Interviewer: What is the target, and where does the binder sit?

Designer: It is a CBS domain-containing protein from Paenibacillaceae, possibly just one domain. The site combines aromatic-rich strands and their connecting loop with a neighbouring lysine-rich patch. All structures and binding changes here are computed, not measured.

Interviewer: The target sequence is: MKVRDFMIKDVHTVNENAKVSDILQLFVSKRINGAPVVDEAGRLMGMVSDGDILRYINPSRQTVYDMFSYVFVQQPEELEEALSYKTGTPARKIMKKNAQFVSPDQDLEEALGILAKHHFKKLPVVNADKQVVGVISRGDLLKQIATRLNELNRDTVGS

The starting minibinder, 91 residues long, is: GPLVKEVDIDKYGFKFHIRIYEVIPNKIYRVIVDLRDLDDPDNDYIVKRMTFYAFKKPFKKKVDLQEIAEEVVEALRDKAKEIKKKLRENN

The predicted pose of the binder on its target:
């Protein structure tokens, strides 16, 4: 079984210069929770997930700084305040660089090993030019494995 | 209250853009600090915004607005190092 037989080919990618606001729009409109980040040629630069965005926008807590001439009391940040300035940050600044990837011609078992070992939700599939040609999602892959187990159990029981 | 000082201080790998608003003259000021990453040549976005109330200590007779700006930058030294480390881990 090859990666290309299980990958999602209609890939929704994010340009490295896309803003956090654009990523959120994409995630909501396409009902996805992660995407490859690419350059202008479609080459893989990294991965961004809903978790990466949440960690980035997490509001600050109150802190007191007792300095020589002044005491500074930091106000806690409201979510709306964090969103007012953080949504303009480019994808390349919040993405996970050095993302693991696979080729469409790799065996599926290799992709399974990577997803299991590193707890990734999605794994980009790139061609020889490092251009993104698909993604394998953990959920879609598990659905396909379950389907094959039902086929194997049906054949085994019949025997 | 009114904006009484706006200044940039470059330190700890960030541009600290500091706006100081008067709340109670010579006693209490609101200080807004925006950080931009000096290590990124395309740094037209704000990495972090922090808002403070600054209270003059009793031994000081008169507030010095530049001193407020300089002391808040020093107050944030360890926070700035923490933020820089996280930016490097993601980048």
């Amino acid at each position: 079984m090859k990666v290309r037989d299980f990958m999602i080919k209609d890939v929704h990618t994010v340009n490295e210069n896309a803003k956090v606001s654009d990523i959120l729009q994409l995630f909501v409109s396409k009902r996805i929770n992660g995407a490859p980040v690419v350059d202008e040629a479609g080459r893989l630069m990294g991965m961004v997930s809903d978790g990466d965005i949440l960690r980035y926008i997490n509001p600050s807590r109150q802190t007191v700084y007792d300095m020589f001439s002044y005491v500074f009391v930091q106000q806690p940040e409201e979510l709306e305040e964090a969103l007012s300035y953080k949504t303009g940050t480019p994808a390349r600044k919040i993405m996970k660089k050095n993302a693991q990837f696979v080729s469409p011609d790799q065996d599926l078992e290799e992709a399974l090993g990577i997803l299991a070992k590193h707890h990734f939700k999605k794994l980009p599939v790139v061609n020889a030019d490092k251009q993104v040609v698909g993604v394998i999602s953990r959920g879609d892959l598990l659905k396909q494995i379950a389907t094959r187990l039902n086929e194997l159990n049906r054949d085994t029981v019949g025997s | 209250g009114p904006l009484v000082k706006e200044v940039d201080i470059d330190k700890y790998g960030f541009k600290f853009h500091i706006r100081i608003y008067e709340v109670i003259p010579n006693k209490i000021y609101r200080v807004i600090v925006d950080l931009r990453d000096l290590d990124d040549p395309d740094n037209d976005y704000i990495v972090k915004r922090m808002t403070f109330y600054a209270f003059k200590k009793p031994f000081k007779k008169k507030v010095d607005l530049q001193e407020i700006a300089e002391e808040v930058v020093e107050a944030l030294r360890d926070k700035a190092k923490e933020i820089k480390k996280k930016l490097r881990e993601n980048n």

Take the binder substitutions Ile46→Leu/Phe55→Met. What do the old residues touch?

Designer: Loop residue Ile46 rests on target Tyr85. Phe55, in the binder's pairing strand, shares backbone hydrogen bonding with target Val71 and touches Val73. The mutant is predicted to be tolerated, but the start remains the reference, the best design so far. Leu46 keeps its contact, while Met55 shifts toward target Val71. Similar hydrophobic side chains seem interchangeable here.

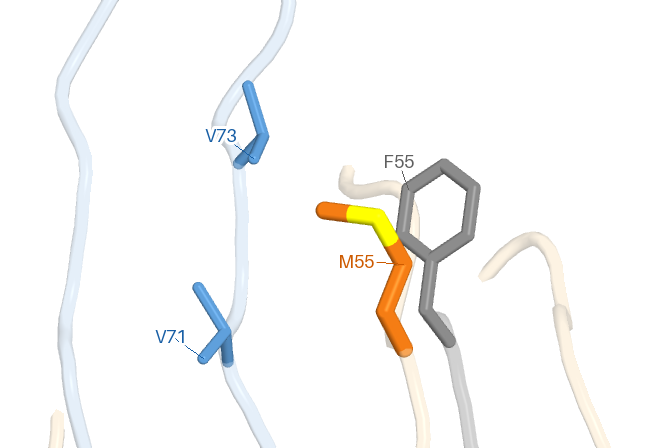
Phe55→Met beside target Val71 and Val73, with the old side chain gray, the new one orange and target residues blue. Here and below, any dashes link polar atoms that lie close in one sampled model; only those that persist from model to model count as bonds in the text.

Interviewer: What about Tyr53→Glu/Glu74→Gln?

Designer: Strand residue Tyr53 pairs with target Val73 and lies against Gln75; helical Glu74 grazes target Met67. The predicted effect is neutral, so the reference stands. Glu53 loses the side-chain contact but keeps the backbone pairing, which may matter more. Gln74 settles against target Met67.

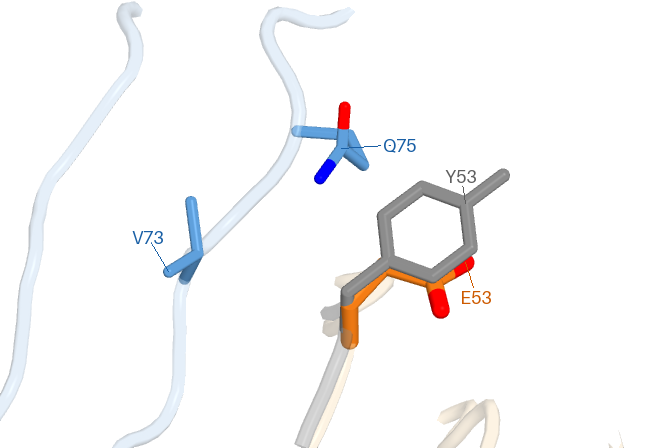
Tyr53→Glu near target Val73 and Gln75.

Interviewer: And Lys48→Gln/Phe52→Leu/Val72→Leu?

Designer: On the strand, Lys48 hydrogen-bonds to target Ser60 but sits near positive Lys86, and Phe52 touches target Tyr65, Phe72, Val73 and Gln74. Helical Val72 meets target Phe72. This mutant comes out ahead in the prediction and becomes the reference. Gln48 adds a hydrogen bond to target Tyr85, Leu52 leaves target Phe72, and Leu72 still touches it. The backbone of binder Val47 also bonds to target Tyr56. Relieved charge repulsion and a better hydrophobic fit are both plausible, but inseparable here.

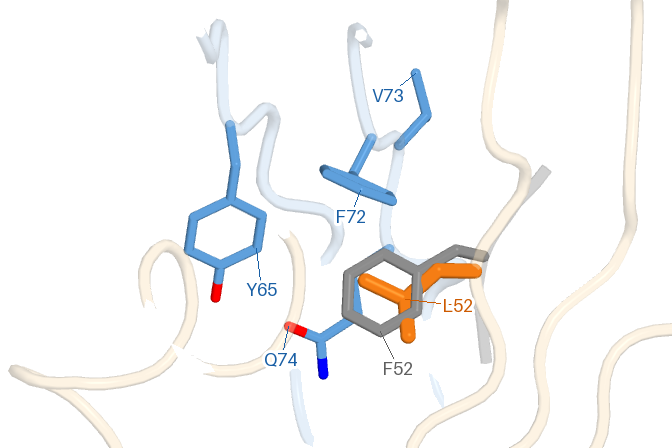
Phe52→Leu among target Tyr65, Phe72, Val73 and Gln74.

Interviewer: How does Lys57→Ile/Phe59→Leu fare?

Designer: Both are loop positions. Lys57 forms a salt bridge with target Asp66 and contacts Met67 through Val71; Phe59 covers target Phe68 and Ser69. Predicted binding is about unchanged, and neither is kept. Ile57 retains the backbone bond to target Ser69 and touches Tyr70, while Leu59 has no lasting contact. The salt bridge looks dispensable.

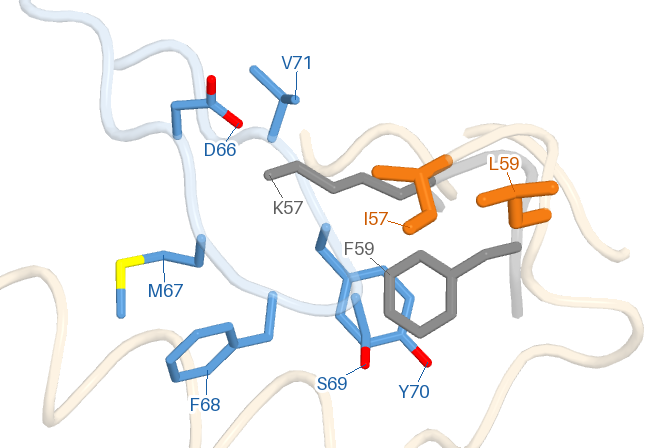
Lys57→Ile/Phe59→Leu beside target Asp66 through Val71.

Interviewer: Suppose we take Lys56→Ile/Lys57→Ile/Val63→Gly?

Designer: Strand residue Lys56 leans on target Tyr70, which loop residue Val63 only brushes; Lys57 has the contacts just described. The mutant comes out level in the prediction, leaving the reference unchanged. Both isoleucines touch target Tyr70, and Gly63 remains marginal. These lysines may contribute mainly through their carbon chains.

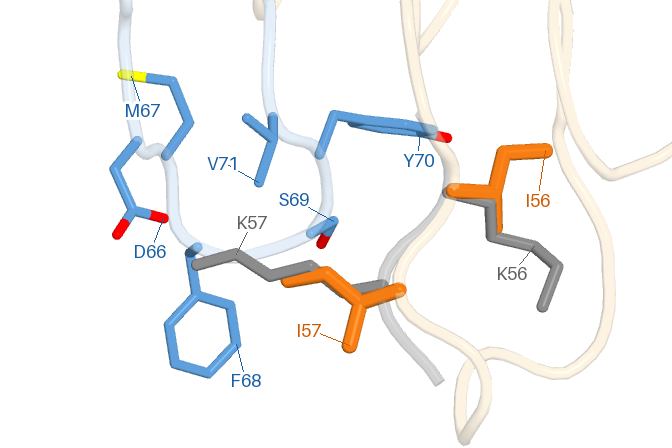
Lys56→Ile/Lys57→Ile alongside target Asp66 through Val71.

Interviewer: What happens with Met50→Lys/Leu52→Tyr/Glu89→Ala?

Designer: Strand residues Met50 and Leu52 touch target Gln74, with Leu52 also reaching Tyr65 and Val73. Loop residue Glu89 meets target Lys97. The mutant is predicted to bind more weakly and is dropped. Tyr52 keeps the same neighbours, and Ala89 loses contact. Lys50 gains a salt bridge to target Glu77 and bonds to Ser60, but the hydrogen bonds from binder Val47 and Gln48 disappear. Lys50 may displace a better arrangement.

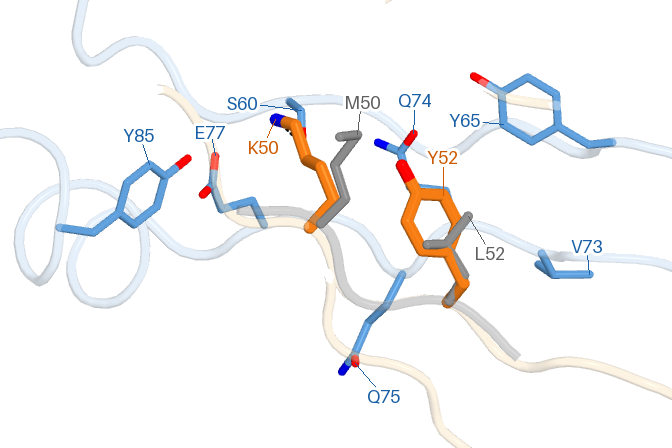
Met50→Lys/Leu52→Tyr with target residues including Ser60, Tyr65, Gln74 and Glu77.

Interviewer: How about Ile9→Ser/Phe55→Tyr?

Designer: Ile9, in the first strand, has no regular target contact; Phe55 pairs with target Val71 and touches Val73. The predicted effect is positive, making this the reference. Ser9 stays off the interface and Tyr55 preserves the old contacts. Binder Glu74 now rests on target Met67, but the contacts hardly explain the gain.

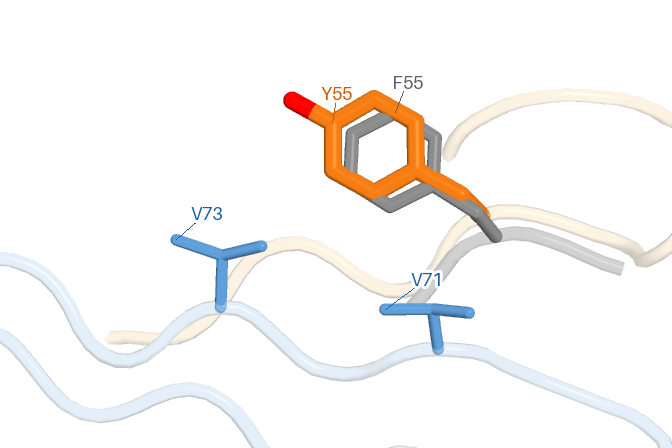
Phe55→Tyr beside target Val71 and Val73.

Interviewer: And Phe59→His/Lys84→Leu?

Designer: Phe59 lies against target Phe68 and Ser69, while helical Lys84 makes no steady contact. The pair is predicted to strengthen binding and is carried forward. His59 still touches target Phe68 and now hydrogen-bonds to its backbone. A ring with polar nitrogens may suit this loop, though Leu84, also off the interface, could help indirectly.

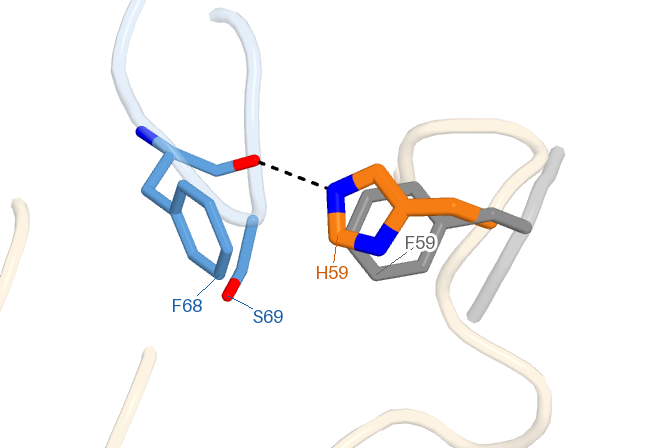
Phe59→His near target Phe68 and Ser69.

Interviewer: What of Leu52→Ile/Lys56→Leu/Leu76→Met?

Designer: Leu52 touches target Tyr65, Val73 and Gln74, Lys56 touches target Tyr70, and helical Leu76 meets target Tyr65. These are predicted to be tolerated, without displacing the reference. Ile52 contacts target Phe72 and Gln74, Leu56 stays on target Tyr70, and Met76 only skims target Tyr65. This hydrophobic patch apparently allows some repacking.

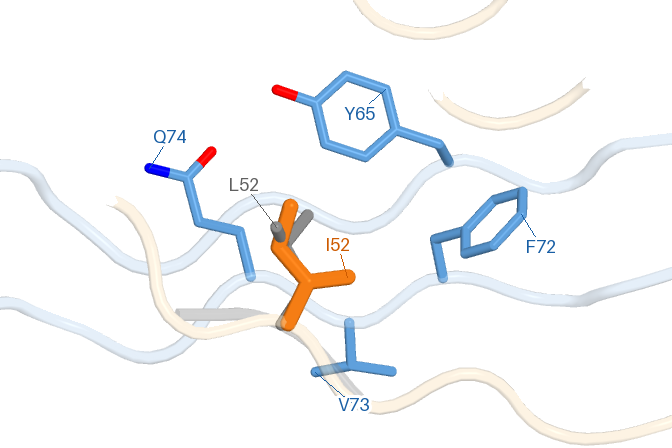
Leu52→Ile among target Tyr65, Phe72, Val73 and Gln74.

Interviewer: Consider Tyr45→Glu/Leu72→Phe/Asn90→Asp.

Designer: Loop residue Tyr45 covers target Thr89, Pro90 and Lys93. Leu72 touches target Phe72, and Asn90, near the binder's end, bonds to target Lys97's backbone. The combination comes out behind in the prediction and is discarded. Glu45 reaches only target Gly88, Asp90 loses contact, and the binder's new phenylalanine additionally touches target Tyr65. Losing the tyrosine's broad surface may outweigh any attraction between the added acids and nearby lysines.

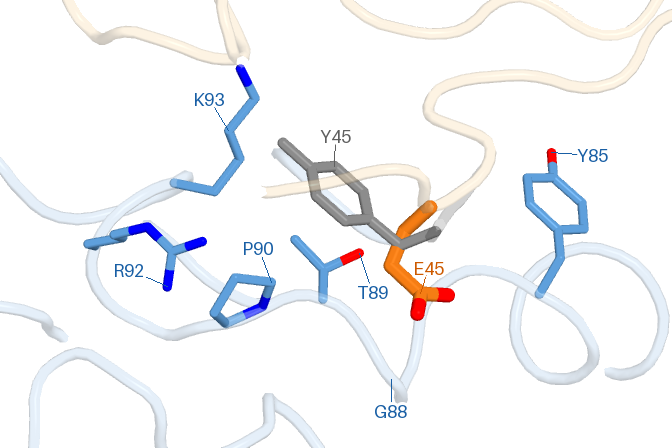
Tyr45→Glu with target residues including Gly88, Thr89, Pro90 and Lys93.

Interviewer: What does Arg49→Tyr/Leu52→Asn do?

Designer: Strand residue Arg49 lies against target Tyr85 and bonds to it through the binder's backbone; Leu52 sits against target Tyr65, Val73 and Gln74. The pair is predicted to be severely damaging, so the reference stays. No reliable bound arrangement emerges, leaving no contacts to read. A polar amide in that hydrophobic patch is a plausible cause, but Tyr49 may share responsibility.

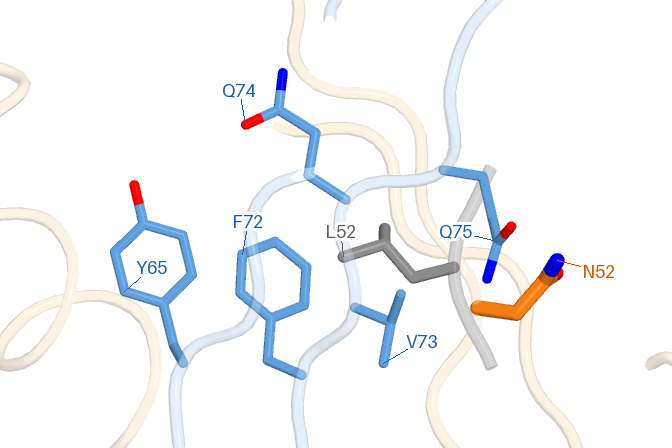
Leu52→Asn with target Tyr65 and Phe72 through Gln75.

Interviewer: And Asp40→Gln/Lys57→Gly?

Designer: Loop residue Asp40 forms salt bridges with target Arg92 and Lys93. Lys57 bridges to target Asp66 and lies along Ser69 through Val71. The predicted effect is negative, and neither is retained. Gln40 loses contact, and Gly57 keeps only its backbone bond to target Ser69. Since isoleucine is tolerated at 57, the cost probably comes from lost bulk there, lost charge at 40, or both.

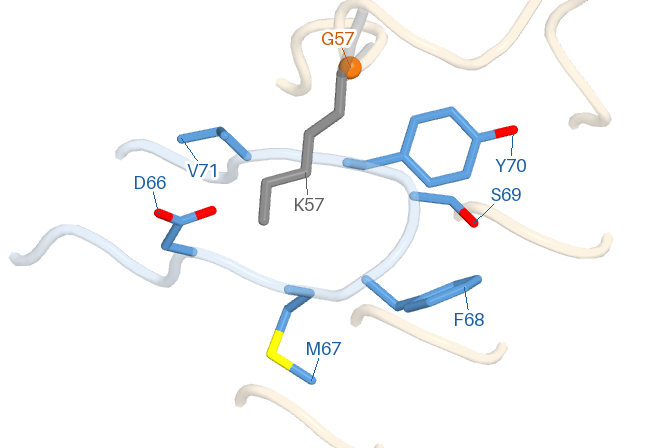
Lys57→Gly beside target Asp66 through Val71.

Interviewer: How does Asp37→Ser/Leu52→Ile compare?

Designer: Asp37, on another strand, forms a salt bridge with target Lys93; Leu52 again touches target Tyr65, Val73 and Gln74. This mutant is predicted to bind more weakly and is set aside. Ile52 shifts toward target Phe72 as before, and Ser37 scarcely reaches target Lys93, whose salt bridge with binder Asp40 passes to Asp39. Ile52 appears in a tolerated mutant, so suspicion falls on the missing acid.

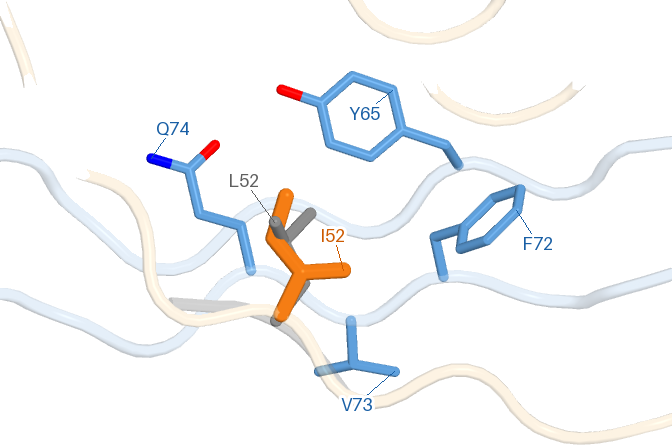
Leu52→Ile with target Tyr65, Phe72, Val73 and Gln74.

Interviewer: What about Ile46→Leu/Val63→His?

Designer: Ile46 rests on target Tyr85, and Val63 brushes target Tyr70. Together they are predicted to weaken binding, so the reference holds. Leu46 keeps its contact and His63 presses against target Tyr70, while binder Glu67 loses its hydrogen bond to that tyrosine. Binder Asp40 and Val47 lose polar contacts too. With Leu46 tolerated earlier, crowding by histidine is the likelier cause.

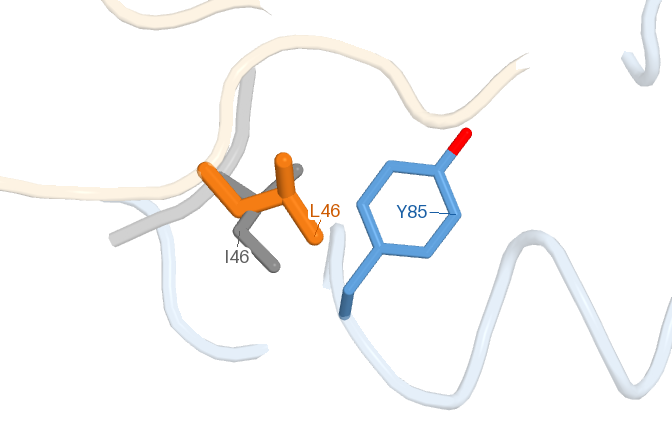
Ile46→Leu beside target Tyr85.

Interviewer: And Lys60→Leu/Glu67→Thr/Leu87→Arg?

Designer: Loop residue Lys60 grazes target Ser69 and Tyr70, helical Glu67 hydrogen-bonds to both, and helical Leu87 touches target Lys93. The mutant comes out behind in the prediction and is not kept. Leu60 gains contact with target Tyr70, but the shorter Thr67 bonds only to that tyrosine. Arg87 puts positive charge beside target Lys93. Either the lost bond or repulsion could be responsible.

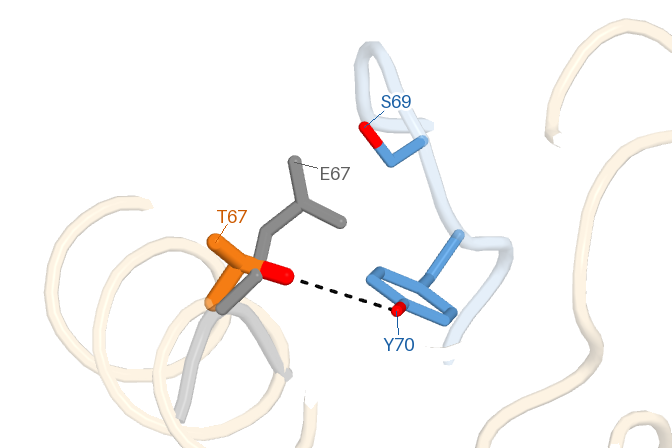
Glu67→Thr near target Ser69 and Tyr70.

Interviewer: Which design ranks best overall?

Designer: The one carrying Ile9→Ser/Lys48→Gln/Phe52→Leu/Phe55→Tyr/Phe59→His/Val72→Leu/Lys84→Leu. It is predicted to bind far more tightly than the start, with a confidently modelled interface. Its sequence is: GPLVKEVDSDKYGFKFHIRIYEVIPNKIYRVIVDLRDLDDPDNDYIVQRMTLYAYKKPHKKKVDLQEIAEELVEALRDKAKEILKKLRENN

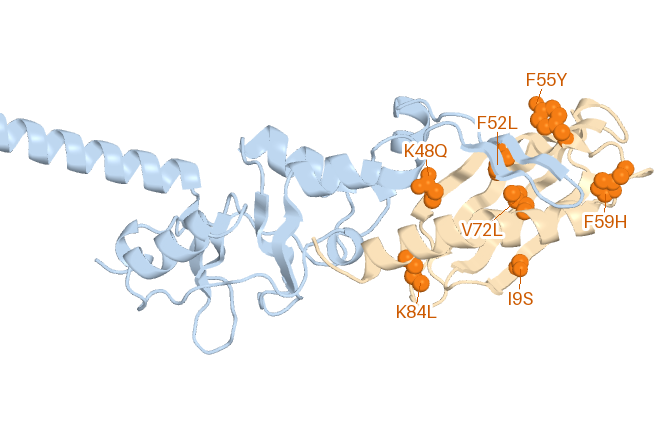
The final complex, with the target pale blue, the binder pale orange and side chains differing from the start as orange spheres.

Interviewer: So what does this target want from a binder?

Designer: The predictions favor backbone pairing from binder positions 51, 53, 55 and 57 to target Gln75, Val73, Val71 and Ser69. Around that, they favor leucines at binder 52 and 72 against target Tyr65 and Phe72, neutral glutamine at 48, tyrosines at 45 and 55, and histidine at 59. Binder Glu67 suits target Ser69 and Tyr70, while binder Asp37 and Asp40 complement the target's Arg92 and Lys93 patch.

They lean against removing those acids, a small polar residue at 52, glycine at 57, extra bulk at 63 and positive charge facing target lysines. Because the substitutions come in groups, each individual preference remains an inference.